# Designing a nanobody against an Xre family antitoxin

The target is the antitoxin component of a Bacillota toxin-antitoxin system, from the Xre family: MLTQLGIFLRKLRLDCGEIMKEMATKLDVSSSFLSAVENGKKKMPESWYDTIVNLYNLDKEKQDELMTAIEESQKSLEINLEDLSKEKKRLAFSFARELENMNKEEVDKMKIFFKKDGE

The starting nanobody, numbered sequentially along its chain, is: QVQLQESGGGLVQPGGSLRLSCAASGDISGILYMGWYRQSPGKQRELVATIDDDGDTDHVYSVKGRFTISRENAKNAWYLQMNSLKPEDTGVYYCHAVDEYGPGSWGQGTQVTVSS

In silico complex, binder last:
């Protein structure tokens, strides 16, 4: 099943006239690994955001589109709790537990709280 | 952040065998994928075989049935068993780790020479 990241990457290849092998070669991975990432079977390496932006000279609009596609393709989020205070660990667990049940108003409040760039 | 070291290369006759090793040190917790690449004289570096963090392997057609990639989790090591070696397998072999958090790492390479 193709993820939003997979849709973005396939469209990018079409726009550039590339086949999957060519993109995989630029990323120093096999076509099989690239396909697995596109289908959500494997995690996307974090370095791929910057690498893809630079390899394909993405403008700001395409950069934002790529970031959104990455975020929407994630099925889970891992947070390392080892170095967090007891208070921060409790907050993380509370947030994770409540997130699925937040209504639109609560979500909008959290967006405002976490917004740092004003956009 | 991950350091990789290849070993096991050498000179071998056609039809012979070699086992390459890739040892990883440093912060290995983010390794998603390991690949063996080779660079023949005058050519671009090319993929040979891969193994991911689930242990799934893939081999390029020219080495399928002759080469086998594997890993030993207890030692943070990966191997390339190369059987039925041919002169066209001659080259510098590199291991490459794709890391979840960083740009990945390359080893320094180990020379494999197949000649009579």
């Amino acid at each position: 099943m193709l993820t939003q990241l997979g849709i973005f990457l396939r469209k990018l290849r079409l726009d550039c006239g590339e086949i999957m092998k060519e993109m995989a070669t630029k990323l120093d991975v096999s076509s099989s690994f690239l396909s697995a990432v596109e289908n959500g079977k494997k995690k996307m390496p974090e370095s791929w955001y910057d690498t893809i932006v630079n390899l394909y000279n993405l403008d700001k609009e395409k950069q934002d589109e790529l970031m959104t596609a990455i975020e929407e393709s994630q099925k889970s989020l891992e947070i390392n709790l080892e170095d967090l205070s007891k208070e921060k660990k409790r907050l993380a667990f509370s947030f994770a537990r409540e997130l699925e049940n937040m209504n639109k108003e609560e979500v909008d409040k959290m967006k405002i709280f976490f917004k740092k760039d004003g956009e | 952040q991950v350091q990789l070291q290849e070993s096991g290369g050498g000179l071998v006759q056609p039809g012979g065998s070699l086992r390459l090793s890739c040892a990883a040190s440093g912060d290995i917790s983010g390794i998603l994928y390991m690949g063996w690449y080779r660079q023949s004289p005058g050519k671009q570096r090319e993929l040979v075989a891969t193994i991911d963090d689930d242990g799934d392997t893939d081999h390029v057609y020219s080495v399928k049935g002759r080469f086998t990639i594997s890993r030993e989790n207890a030692k943070n090591a990966w191997y390339l068993q190369m059987n039925s070696l041919k002169p066209e397998d001659t080259g510098v072999y590199y291991c490459h780790a794709v890391d979840e958090y960083g740009p990945g790492s390359w080893g320094q390479g180990t020379q494999v020479t197949v000649s009579s």

All structures and outcomes here are computed predictions, and none comes from a laboratory measurement.

## 1. What happens with Asp53 to Leu, Asp54 to Ser, Val98 to Leu and Tyr101 to Thr?

This design ranks worse than the starting nanobody, which remains the template, the best design so far. The mutations remove two negative charges from CDR2 and reshape CDR3. Neither sequence is placed confidently on the target, so contacts cannot explain the difference.

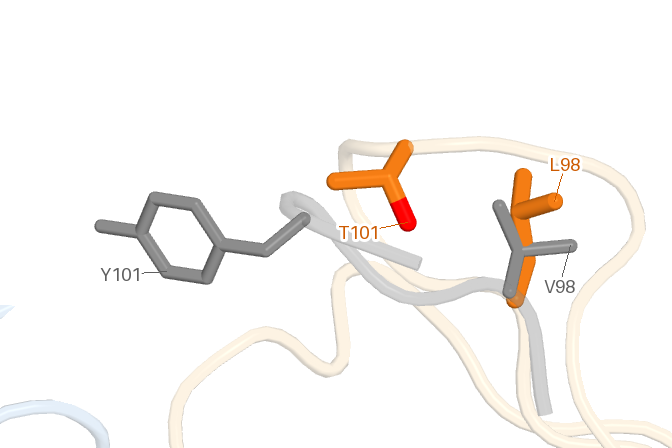
Val98 to Leu and Tyr101 to Thr, with the old binder laid onto the new pose and no target residue near enough to draw; close-ups show old side chains in gray, new ones in orange and target residues in blue. Each close-up shows one of several predicted models, with close polar atoms joined by dashes; a bond that most other predictions lack is treated as absent in the text.

## 2. What does Pro103 to Ala do in CDR3?

The design is inferior by the score and is dropped. Alanine allows more backbone freedom than proline, but with both poses uncertain, the cause is unclear.

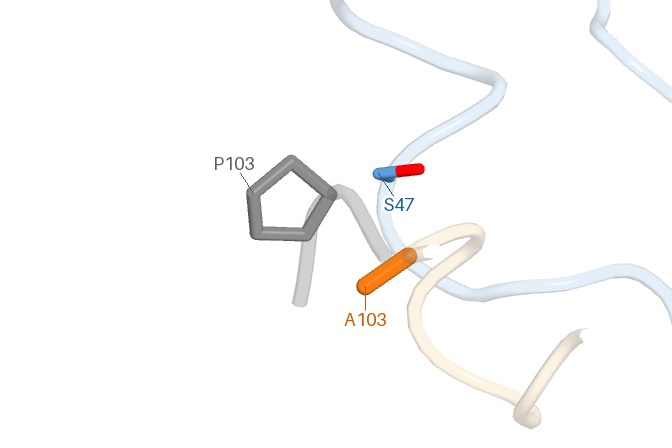
Pro103 to Ala, with target Ser47.

## 3. How does Asp99 to Leu fare in CDR3?

It ranks better and becomes the template. The nanobody now has a credible pose, in which Leu99 just brushes target Pro45 and Glu46. With so little contact, the benefit may come from removing a negative charge near Glu46 more than from new packing.

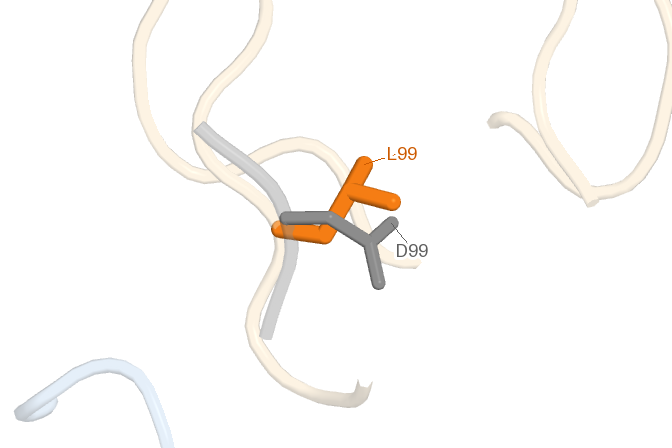
Asp99 to Leu, with no target residue near enough to draw.

## 4. What comes of His96 to Phe in CDR3?

The model makes this design less likely to bind, so His96 stays. Both rings rest against target Asp28, and the contacts do not separate them. Polar histidine may simply be the more suitable neighbor for a carboxylate.

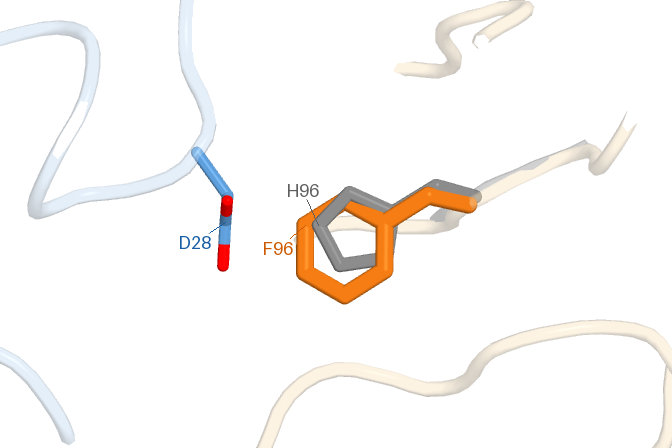
His96 to Phe, with target Asp28.

## 5. What is the effect of Leu32 to Asn in CDR1?

The design ranks far worse and is discarded. Leu32 lies against Lys43 and Pro45 in a target loop, whereas asparagine leaves the pose uncertain. An amide is probably a poor partner for the proline ring and the hydrocarbon stretch of the lysine.

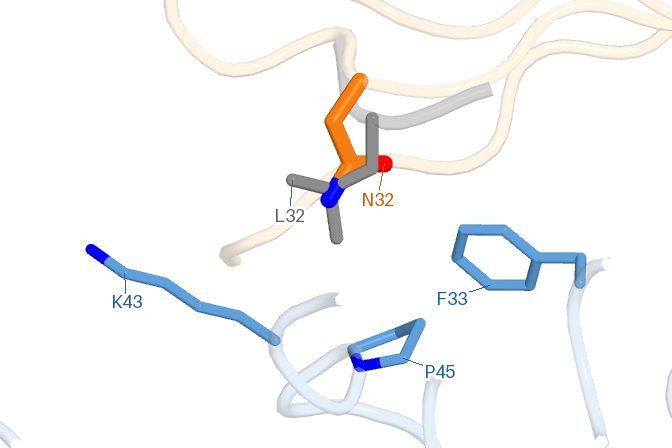
Leu32 to Asn, with target Phe33, Lys43 and Pro45.

## 6. What if Leu32 to Phe, Tyr33 to Leu, Asp53 to Gln and Gly102 to His come together?

The combination is predicted to bind worse, and the template stands. In CDR1, Phe32 keeps leucine's contacts and adds target Met44. Leu33 still meets target Val29 and Phe33, but loses tyrosine's packing on Ser30 and its hydrogen bond to that residue's backbone. In CDR2, neutral Gln53 gives up a salt bridge to target Lys42. In CDR3, His102 grazes only target Ser47, where glycine also grazed Glu46.

Elsewhere, binder Asp56 pairs with Lys42, Asp58 and the Leu99 backbone gain hydrogen bonds to Ser30 and Ser47 respectively, and Trp106 leaves target Asp28. The lost polar bonds may outweigh the gains, but no single mutation can be blamed.

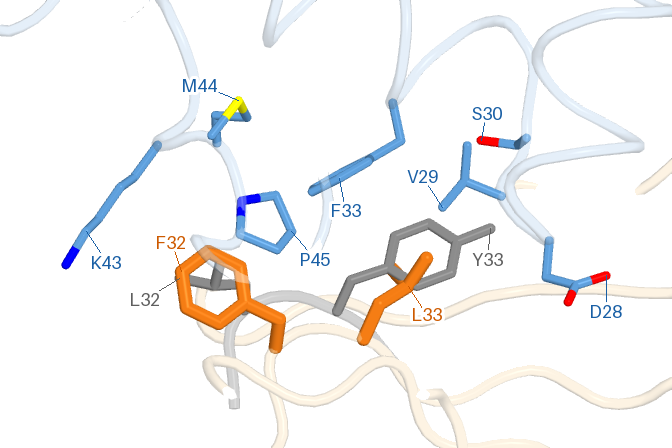
Tyr33 to Leu and Leu32 to Phe, with target residues including Val29, Ser30, Phe33, Lys43, Met44 and Pro45.

## 7. How does Asp58 to Thr in CDR2 compare?

It is inferior by the score, so Asp58 is kept. The aspartate forms a hydrogen bond with Ser32 in a target helix, while threonine makes only glancing contact with target Ser30 and Ser32. Its hydroxyl probably lacks the carboxylate's reach.

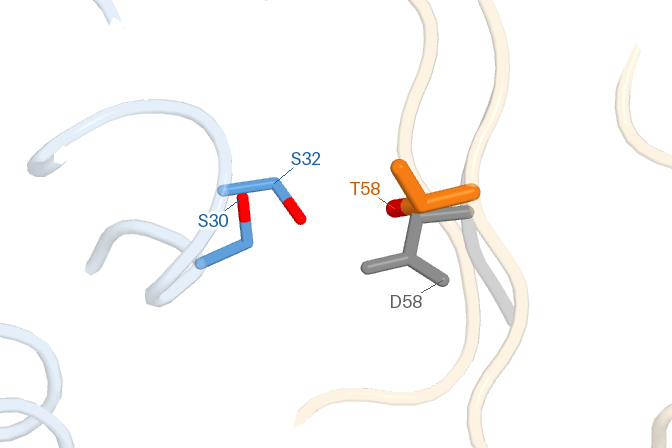
Asp58 to Thr, with target Ser30 and Ser32.

## 8. What follows from Tyr33 to Arg in CDR1?

This design is far less likely to bind, by the model, and is set aside. Tyr33 packs against target Val29, Ser30 and Phe33 and bonds to the Ser30 backbone, but with arginine no reliable pose emerges. Its positive charge may be unwelcome near target Lys42, and its side chain cannot accept a hydrogen bond.

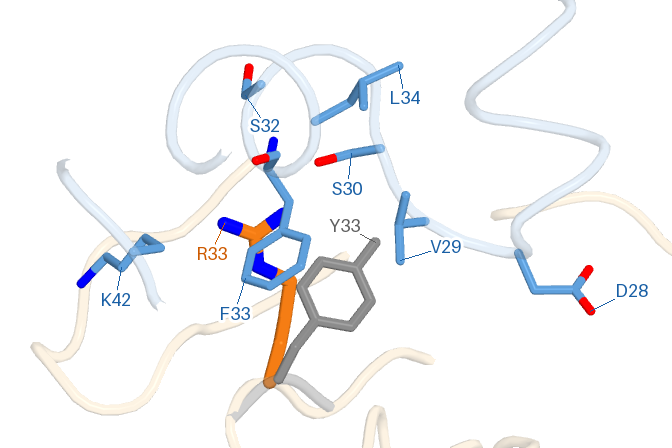
Tyr33 to Arg, laid onto the earlier design's pose, with target residues including Val29, Ser30, Phe33 and Lys42.

## 9. What do Tyr33 to Trp, Asp53 to His, Leu99 to Tyr and Tyr101 to Lys do together?

They rank far worse, and none is kept. The mutations span all three CDRs and leave the pose unresolved. They remove the hydroxyl at 33 and the charge that pairs with target Lys42, enlarge residue 99, and replace the ring resting on target Glu46. Any of these could contribute.

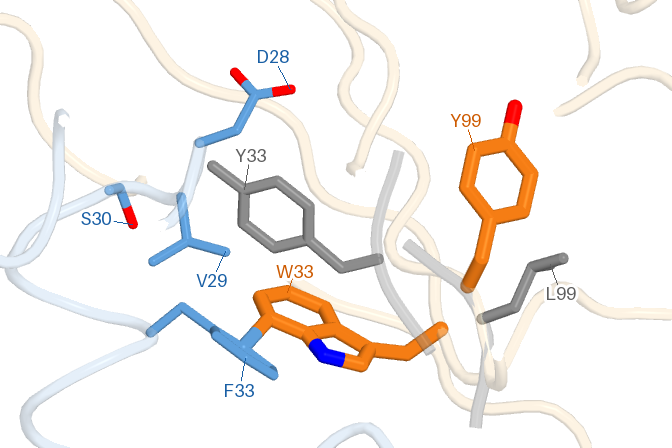
Tyr33 to Trp and Leu99 to Tyr, with target Asp28, Val29, Ser30 and Phe33.

## 10. Where does Leu32 to Tyr in CDR1 lead?

Predicted binding is far worse, and the template is unchanged. Leucine's packing on target Lys43 and Pro45 gives way to an uncertain pose. Phenylalanine fitted here in design 6, albeit among other mutations, so the extra length and polarity of the hydroxyl may matter more than the ring.

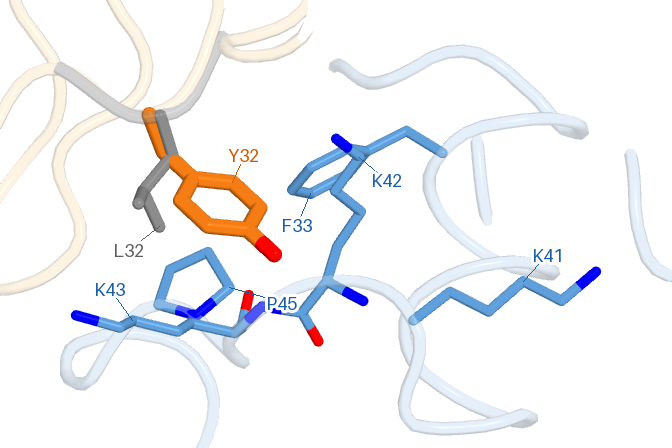
Leu32 to Tyr, laid onto the earlier design's pose, with target Phe33, Lys41, Lys42, Lys43 and Pro45.

## 11. And what about Leu32 to Asp?

This design is far inferior by the score, so Leu32 remains. Despite the nearby target lysines, aspartate yields no dependable pose. As with asparagine, the likely cost is a strongly polar group pressed against the nonpolar surface around target Pro45.

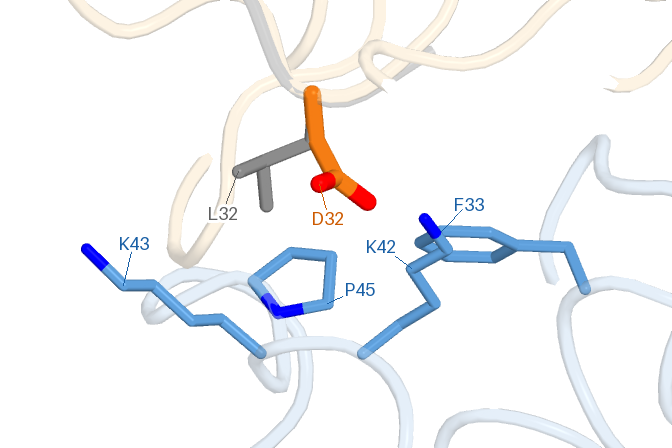
Leu32 to Asp, laid onto the earlier design's pose, with target Phe33, Lys42, Lys43 and Pro45.

## 12. What does Gly104 to Pro do in CDR3?

The design is predicted to bind better and becomes the template. Glycine has no lasting contact, and proline only skims target Ser47. Farther away, binder Leu32 gains packing on target Phe33, and binder Arg45 forms a salt bridge with target Asp28. Proline may therefore act indirectly, stiffening the loop and adjusting how the nanobody sits.

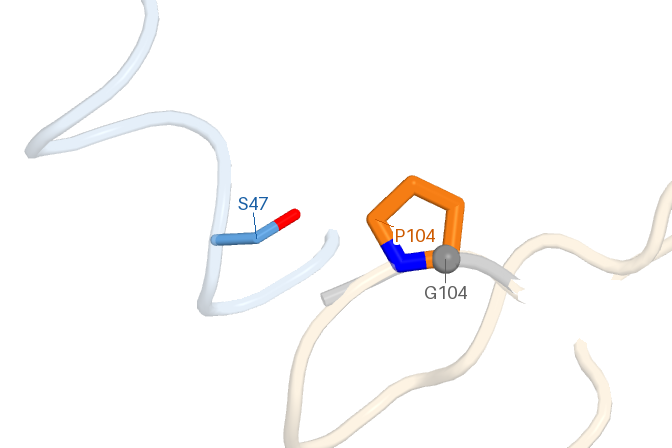
Gly104 to Pro, with target Ser47.

## 13. How does Tyr33 to Glu fare in CDR1?

It is superior by the score and is carried forward. Glutamate gives up tyrosine's contact with target Val29, but keeps the packing on target Phe33 and the hydrogen bond to the Ser30 backbone. It also adds a bond to the Ser30 side chain. This suggests that satisfying the serine matters more than having an aromatic ring.

Binder Thr50 now packs on Ser30, and Val98 on Val29 and Phe33. The Arg45 salt bridge disappears, as does binder Asp52's packing on target Lys42.

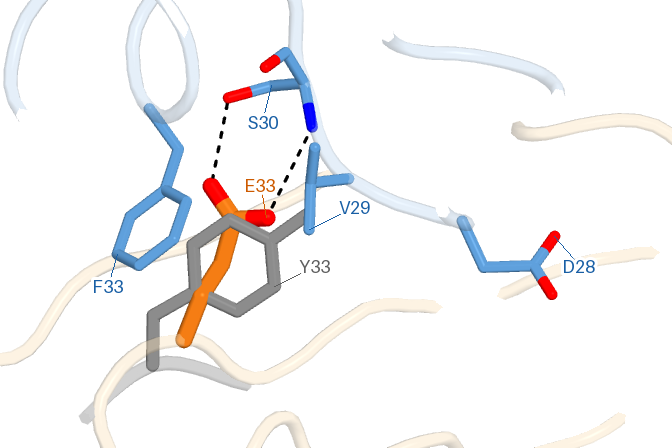
Tyr33 to Glu, with target Asp28, Val29, Ser30 and Phe33.

## 14. What comes of Ile31 to Leu in CDR1?

The design ranks about the same, so the template stays. Neither of these similar side chains holds a steady contact with the target. Binder Val98 loses its packing on target Phe33, with no clear effect on the ranking.

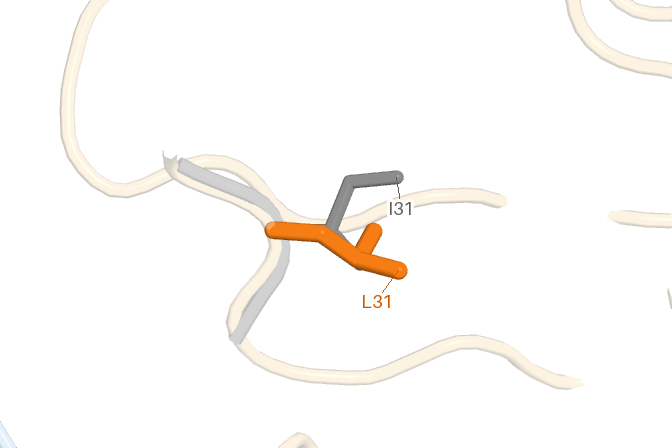
Ile31 to Leu, with no target residue near enough to draw.

## 15. What if Ile31 to Leu joins Leu32 to Thr, Val98 to Thr and Glu100 to Leu?

By the model, this design is more likely to bind, and all four mutations enter the template. In CDR1, Leu31 still makes no steady contact, while Thr32 keeps target Phe33 and releases Pro45. Threonine's methyl group may provide packing that asparagine and aspartate cannot. In CDR3, Thr98 matches valine's shape and its contacts with target Val29, Phe33 and Pro45.

Leu100 retains glutamate's packing on target Lys43 and its backbone-to-backbone hydrogen bond with Glu46. It sacrifices a salt bridge to Lys43, but removes a negative charge close to target Glu78. Binder Gly102 also loses a backbone hydrogen bond to Glu46. Relief of repulsion could explain the gain, though only Ile31 to Leu has been tested alone.

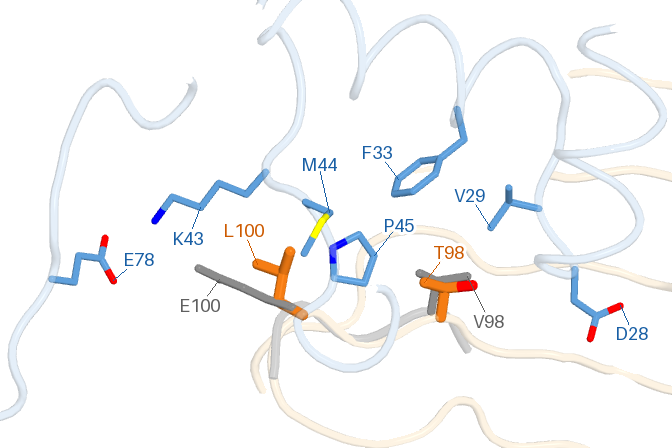
Glu100 to Leu and Val98 to Thr, with target residues including Val29, Phe33, Lys43, Pro45 and Glu78.

## 16. What is the effect of Thr50 to Gly in CDR2?

The design ranks far worse and is not kept. Thr50 rests on target Ser30, whereas glycine makes no lasting contact and the nanobody shifts position. The threonine probably helps to seat the binder against this loop.

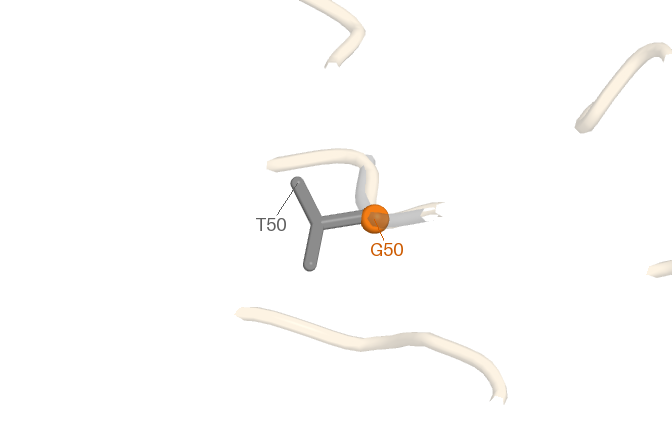
Thr50 to Gly, with the old binder laid onto the new pose and no target residue near enough to draw.

## What the predictions favor for this target

Design 15 is the best overall, ranking far better than the start, with a confidently predicted interface: QVQLQESGGGLVQPGGSLRLSCAASGDISGLTEMGWYRQSPGKQRELVATIDDDGDTDHVYSVKGRFTISRENAKNAWYLQMNSLKPEDTGVYYCHATLLYGPPSWGQGTQVTVSS

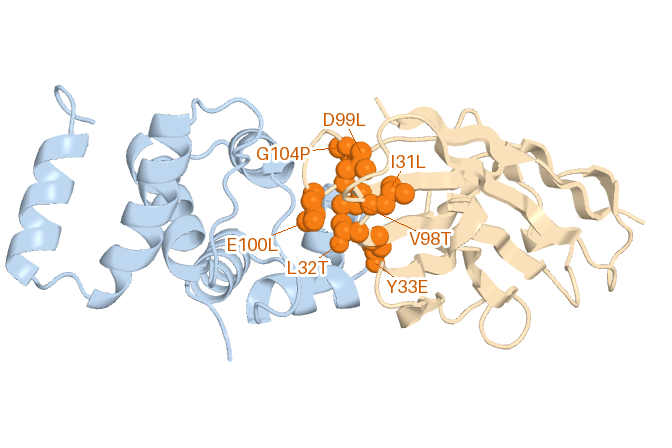
The final complex, with the target in pale blue, the binder in pale orange and side chains that differ from the start as orange spheres.

Around target Ser30, the predictions favor a hydrogen bond acceptor, Glu33, supported by packing from Thr50 and framework Leu47. Binder His96, Tyr37 and Trp106 surround target Asp28, with Tyr37 bonding to the backbone of Asp28 and Val29. Compact side chains with some nonpolar surface, Thr32 and Thr98, cover target Phe33, and Thr98 also reaches Val29 and Pro45.

Target Lys42 draws salt bridges from binder Asp52, Asp53 and Asp54. In CDR3, the favored design instead has uncharged Leu99 and Leu100, with Leu100 resting on target Lys43 and bonding through its backbone to Glu46. Tyr101 packs on Glu46, and Pro104 may steady the loop.

The predictions most strongly disfavor Asn, Asp or Tyr at binder position 32, Arg at 33 and Gly at 50. They also count against Thr at 58, Phe at 96 and Asp at 99.